# A nanobody against a Burkholderiaceae transport-associated protein

Target sequence: MKYVRAACWWTASVLLALATSSAIAQEGNLSETAHSATSSSSIKARRLANRQLQKNVRRALIHTTGIYASGIAVRASNGVVTLQGWVPEQSQIALSTQVAEGVPGVTTVISQLIVRPVNQ

Starting nanobody (VHH): QVQLVESGGGLVQAGGSLRLSCAASGSISRIDTSGWYRQAPGKERELVAAIDKGGNTVYADSVKGRFTISRDNAKNTVYLQMNSLKPEDTAVYYCNFRDTYYYGYSTYGESYWGKGTPVTVSS

Co-folded model of the target and the binder:
Amino acid sequence: MKYVRAACWWTASVLLALATSSAIAQEGNLSETAHSATSSSSIKARRLANRQLQKNVRRALIHTTGIYASGIAVRASNGVVTLQGWVPEQSQIALSTQVAEGVPGVTTVISQLIVRPVNQ
Amino acid sequence: QVQLVESGGGLVQAGGSLRLSCAASGSISRIDTSGWYRQAPGKERELVAAIDKGGNTVYADSVKGRFTISRDNAKNTVYLQMNSLKPEDTAVYYCNFRDTYYYGYSTYGESYWGKGTPVTVSS
Repeated sequence: MKYVRAACWWTASVLLALATSSAIAQEGNLSETAHSATSSSSIKARRLANRQLQKNVRRALIHTTGIYASGIAVRASNGVVTLQGWVPEQSQIALSTQVAEGVPGVTTVISQLIVRPVNQ
Repeated sequence: QVQLVESGGGLVQAGGSLRLSCAASGSISRIDTSGWYRQAPGKERELVAAIDKGGNTVYADSVKGRFTISRDNAKNTVYLQMNSLKPEDTAVYYCNFRDTYYYGYSTYGESYWGKGTPVTVSS
């Protein structure tokens, strides 16, 4: 029959993850509290760095003559930049990846751009 | 492995010109794009210009009309002609070569960077 205990186990696992954070803090309160606070700060710092990298890459594209930046969406995660959307010419696919490559903090550029002529 | 050798930097007075060269050695038949970047003191590295294998070019807005990027495929060399130089152009200039692989809807590749050549533009 259905394993309601398995569903409760999954719910308890989620609550246990939160309780594990509390239990870790209780078992080694001074040390684990510091680690927990540091871990939360590290996550926020990574998210901020990713947003800043995304903004810096977009700014580089916007300030480059020859790139149709309006059609390009930029995503950044831990130094990996993904370019999505469209450009009006094939040459802009490779050239936009070159522009993004040079932005500080970029380790890898993945282009998923397509060519889409501007609808007149 | 691809190795890059930059040359042509130095000291020049404002209004003057310099020509930077970047020669690539090794197995480079797949190199798709090349570019020049610069990093001024106290600033982050920025694109100056890039060129693809077909000769299509892009330029940073700050150098458009003064700088010209060109490419000699037979010599595996990329050039940056810098005219009407300003003190604001003072920086270390880096060349970059990027190979590109296409797979499905995505492009992937590796970048190769030079060690940089300093350019100083005096007032």

## The site

The site on this transport-associated protein centres on a helix bearing S91, A94, L95, T97, Q98, V99, E101 and G102. It also takes in H63, the T64–I67 loop and the V109–S111 strand. The binder's CDR2 and nearby framework meet the loop, CDR3 reaches the strand, and binder T33, Y37 and N96 hydrogen-bond to target Q98.

Numbering runs sequentially along each chain and follows no antibody scheme. All structures and binding outcomes here are computer predictions, not measurements. Every change is to the binder, and each candidate is built on and compared with the current lead, initially the starting nanobody.

## CDR2 and the flanks of CDR3

With S34T + V58L + Y59N, the binder is predicted to hold the target far more loosely. In CDR1, position 34 still only grazes target Q98. In CDR2, the longer L58 gives up target G66 and reaches V99, while N59 keeps the backbone hydrogen bond to target T65. These modest shifts do not explain so large a drop.

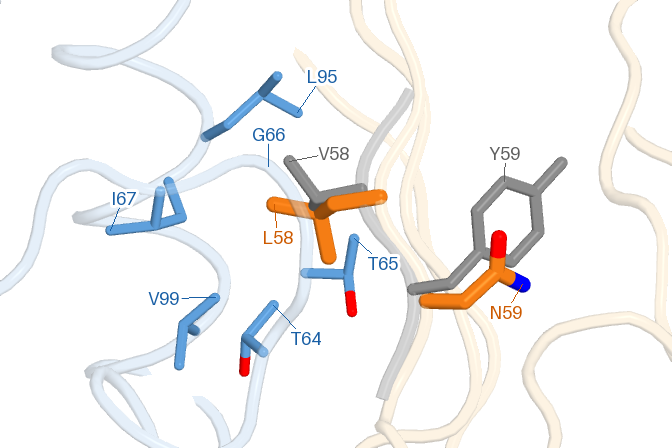
V58L and Y59N near target T64–I67, L95 and V99, with old side chains in gray, new ones in orange and target residues in blue. In every panel, a dashed line is a polar contact in that particular model; the text counts only contacts that most of the models share.

Under S106N, the predicted interaction is essentially unaffected. This CDR3 serine only brushes target I110, S111 and Q112, whereas the longer asparagine rests against I110 and hydrogen-bonds to Q112. An added hydrogen bond need not help, perhaps because it merely replaces one to water. The lead keeps serine.

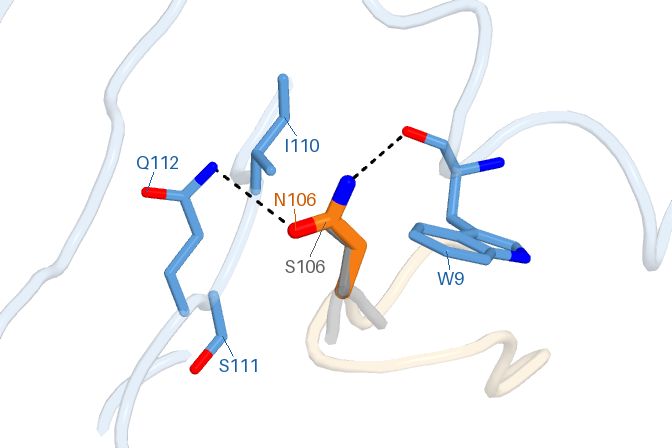
S106N near target I110, S111 and Q112, with the old binder laid onto the new pose.

For the complex, S34A + A50S + Y59S is predicted to reduce affinity sharply. The variant cannot be placed reliably, so only the old contacts can guide us. Binder S34 and A50 lie by target Q98, and Y59 bonds to target T65 through its backbone. A hydroxyl at 50 may disturb a snug fit, but the changes cannot be separated.

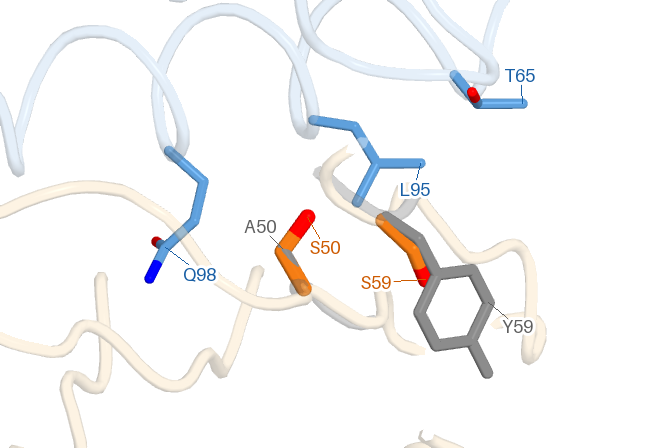
Y59S and A50S near target T65, L95 and Q98, laid onto the earlier design's pose.

As a variant of the current lead, S111D is a far weaker predicted binder. Binder S111, in CDR3, touches and hydrogen-bonds to target E101. No dependable pose emerges with aspartate, but the likely problem is that it replaces a hydrogen-bond donor with a negative charge beside another negative charge.

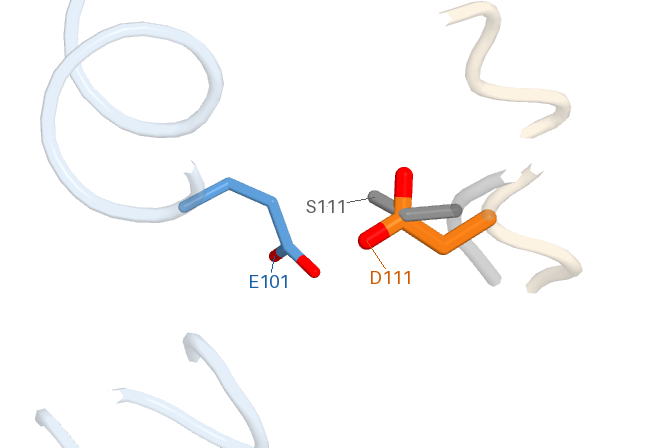
S111D beside target E101, laid onto the earlier design's pose.

## Along the target helix

Consider I51V. Predicted affinity is neither raised nor lowered. Either side chain at this CDR2 position makes only glancing contact with target L95, so one carbon fewer seems to matter little. Elsewhere, binder R98 settles against target E101 and binder Y37 loses its hydrogen bond to the target Q98 side chain. The lead keeps isoleucine.

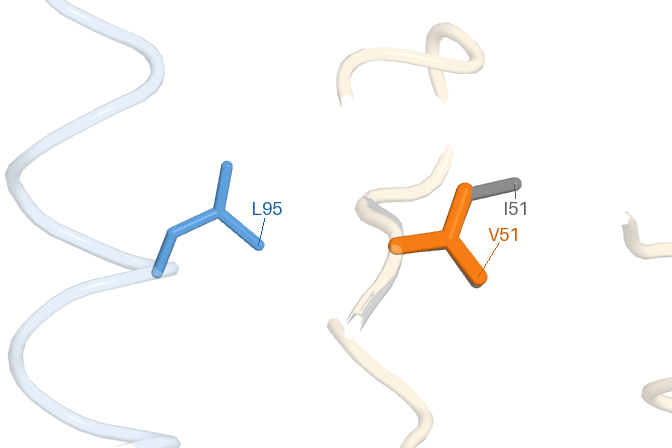
I51V beside target L95.

With T33K + V58W + Y105L, modelled binding is far looser, and the binder's position becomes uncertain. In the lead, T33 fits against target A94 and Q98, V58 nestles among target T64, G66, I67 and L95, and Y105 in CDR3 skims target S111 and Q112. Lysine or tryptophan could crowd the first two sites, though neither is tested alone.

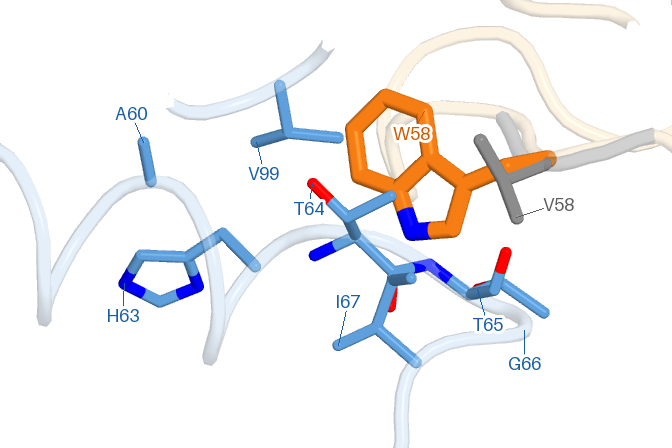
V58W near target H63–I67 and V99, laid onto the earlier design's pose.

Under S111P, the predicted interaction is disfavoured. Proline still touches target E101 but cannot donate a hydrogen bond, and binder T33 also stops nestling against target Q98. Taken with the aspartate result, this suggests that E101 prefers a donor here, although proline's rigid backbone may contribute too.

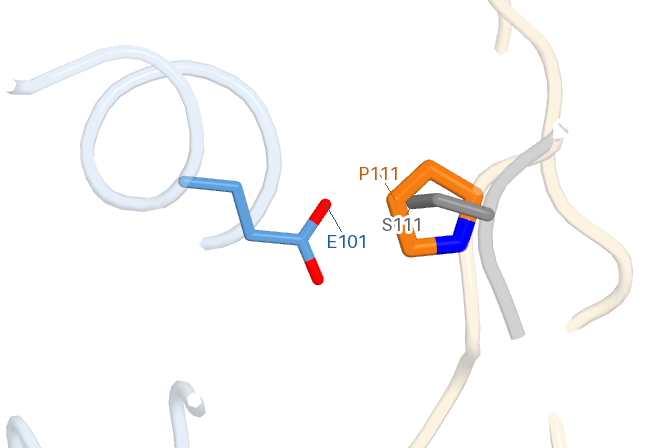
S111P beside target E101, with the old binder laid onto the new pose.

For the complex, T33S + Y103S + E110K is predicted to enhance affinity, and it becomes the current lead. Lacking threonine's methyl group, binder S33 lets go of target A94, keeps its hold on target Q98 and adds a hydrogen bond to that residue from its own backbone. The smaller side chain may allow a closer approach. CDR3 positions 103 and 110 have no lasting target contact before or after, but could act through loop shape or charge, so the credit belongs to the set.

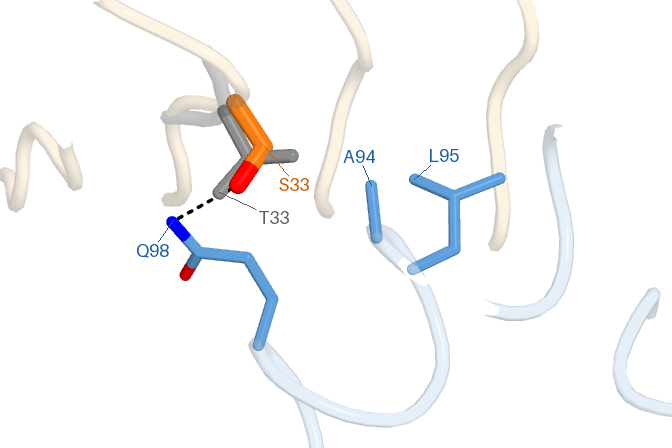
T33S near target A94, L95 and Q98.

## Across the CDRs

As a variant of the new lead, N56T + V58S + Y108E is a far weaker predicted binder, with no trustworthy pose. Binder N56 normally lies against target S91, V58 against target I67 and L95, and Y108 against target I110. Serine and glutamate put polar groups opposite those hydrophobic surfaces, a plausible cost that this combination cannot isolate.

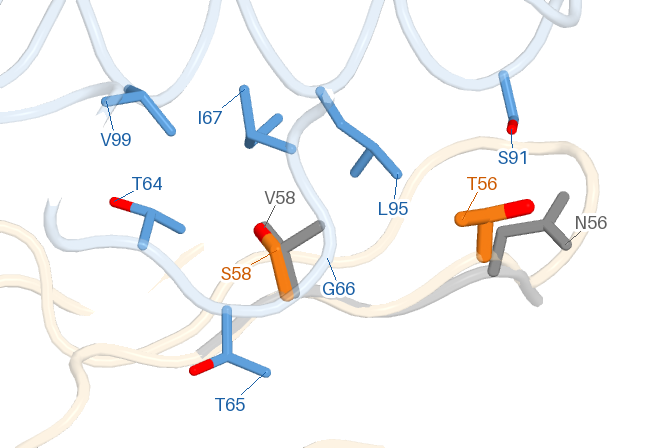
V58S and N56T near target T64–I67, S91, L95 and V99, laid onto the earlier design's pose.

Consider S33E + Y59F + R98G. Predicted affinity is greatly lowered, and the arrangement of the complex is unresolved. In the lead, CDR3 residue R98 leans on target T97, forms a salt bridge with target E101 and hydrogen-bonds to the target V109 backbone. Glycine has no side chain to do any of this. Glutamate at 33 also brings bulk and charge next to target Q98, while F59 could in principle keep its backbone bond. Either of the first two effects might account for the drop.

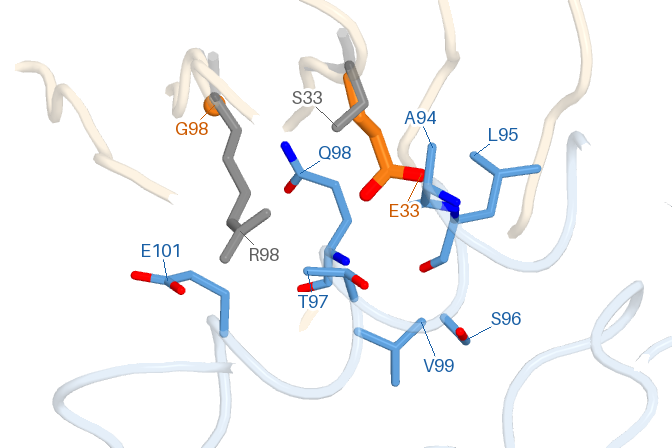
S33E and R98G along target A94–V99 and E101, laid onto the earlier design's pose.

With D32Y + D52E + T107A, the binder is expected to hold far more loosely and cannot be positioned with confidence. Binder D32 sits at the fringe of target A94, and D52 lies against target L95, so larger replacements may fit poorly. Binder T107 pairs with target S111 backbone to backbone. Alanine could keep that bond, but favours an extended strand less. The cause remains open.

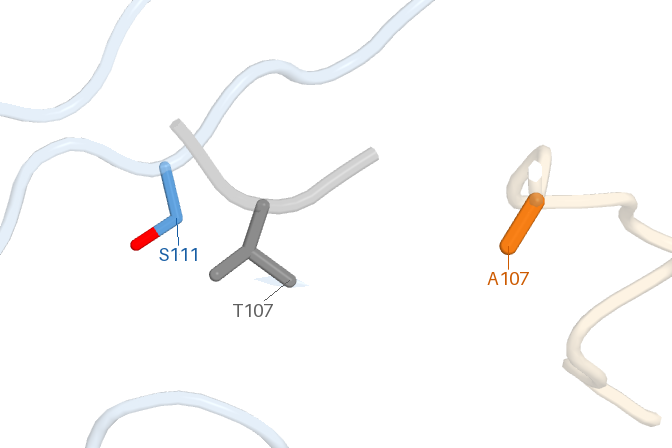
T107A beside target S111, laid onto the earlier design's pose.

Under Y59D + N96R + Y108P, the predicted interaction is about the same. Binder D59 retains the backbone bond to target T65. In CDR3, R96 still hydrogen-bonds to target Q98 and adds a salt bridge to target E101, while binder R98 gains contact with both. However, P108 trades target I110 for target T107, and binder S33 and A50 lose some of their hold on Q98. Gains and losses may cancel, and none of these changes is kept.

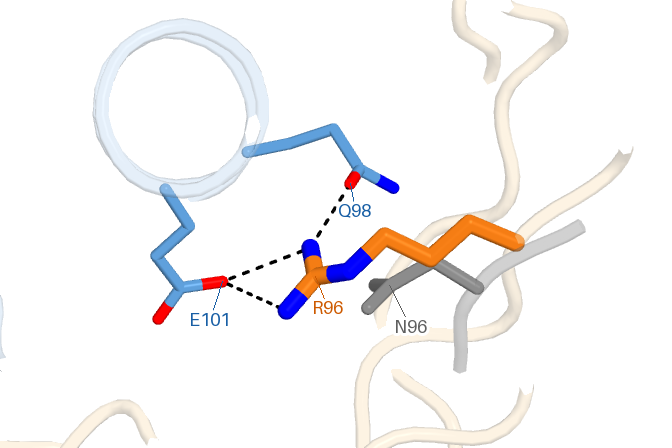
N96R beside target Q98 and E101.

## The CDR3 tip and CDR1

For the complex, Y105G is predicted to enhance affinity, and it joins the current lead. Tyrosine only skims target S111 and Q112, and glycine remains just within reach of S111. Elsewhere, binder R98 switches from leaning on target T97 to hydrogen-bonding with it, and framework L47 gains contact with target T64. The benefit is probably indirect: glycine may let CDR3 settle into a better shape.

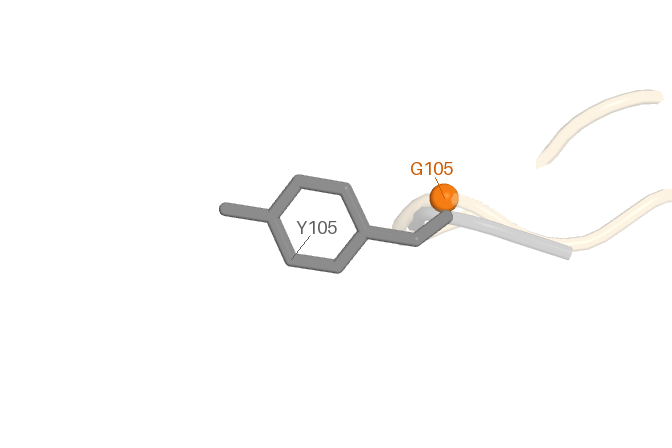
Y105G, with the old binder laid onto the new pose and no target residue close enough to draw.

As a variant of this lead, I31V is predicted to be an equally effective binder. Neither side chain at this CDR1 position makes sustained contact with the target, which fits the neutral result. Isoleucine stays.

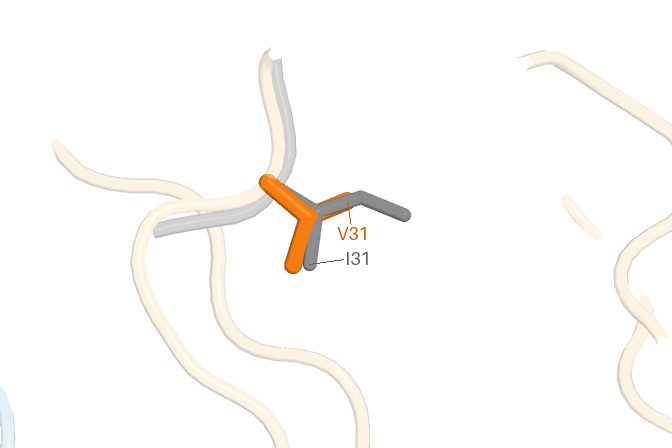
I31V, with no target residue close enough to draw.

Consider S33T + S34Q + G105Y. Predicted affinity is greatly lowered. Two of these changes restore starting residues. Binder T33 regains target A94 but loses the backbone bond to target Q98, Y105 again skims the target strand, and binder R98 loses its hydrogen bond to target T97. Undoing Y105G probably explains part of the drop. Binder Q34 scarcely meets Q98, and its share is unknown.

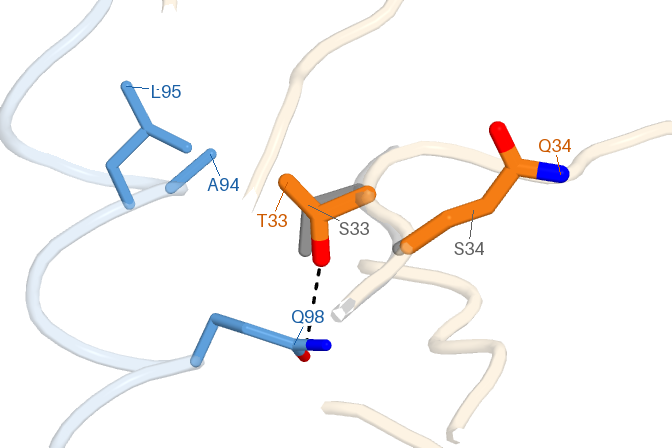
S33T and S34Q near target A94, L95 and Q98.

With S33T + S34L + S111H, modelled binding is far looser. Binder T33 touches target A94 and L95 but again lacks the backbone bond to target Q98, and L34 stays marginal. Binder H111 still hydrogen-bonds to target E101, so having a donor there does not guarantee a good outcome. Binder R98 rests against target T97 and Q98 but loses its T97 hydrogen bond, while binder L47 and A50 slip off target T64 and Q98, respectively. Larger side chains may have shifted the fit.

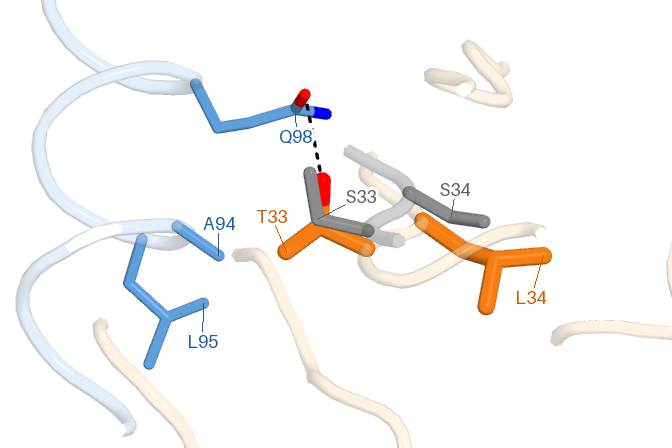
S33T and S34L near target A94, L95 and Q98.

## The whole interface

The best design carries T33S + Y103S + Y105G + E110K. It has a confidently modelled interface and is predicted to bind far better than the starting nanobody.

Final sequence: QVQLVESGGGLVQAGGSLRLSCAASGSISRIDSSGWYRQAPGKERELVAAIDKGGNTVYADSVKGRFTISRDNAKNTVYLQMNSLKPEDTAVYYCNFRDTYYSGGSTYGKSYWGKGTPVTVSS

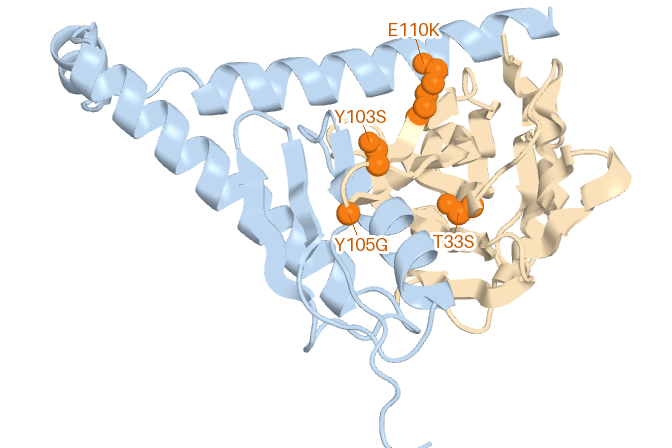
The final complex, with the target in pale blue, the binder in pale orange and side chains that differ from the start as orange spheres.

The predictions favour surrounding target Q98 with hydrogen-bonding partners: binder Y37, N96 and a small residue at 33, with compact A50 alongside. Target E101 is best served by binder R98, which also bonds to target T97 and V109, and by serine at binder 111. Aspartate and proline at 111 each weaken predicted binding on their own.

At the target loop, the favoured design keeps a compact hydrophobic valine at binder 58, supported by framework L47 and D61. Binder 59 and 107 hold target T65 and S111 through backbone bonds, and glycine suits 105 better than tyrosine.

Replacing binder S34 or V58 always accompanies a large predicted loss, although only in combinations, so leaving both alone is a precaution. The predictions argue more directly against placing a negative charge beside target E101, and against assuming that an extra contact means tighter binding.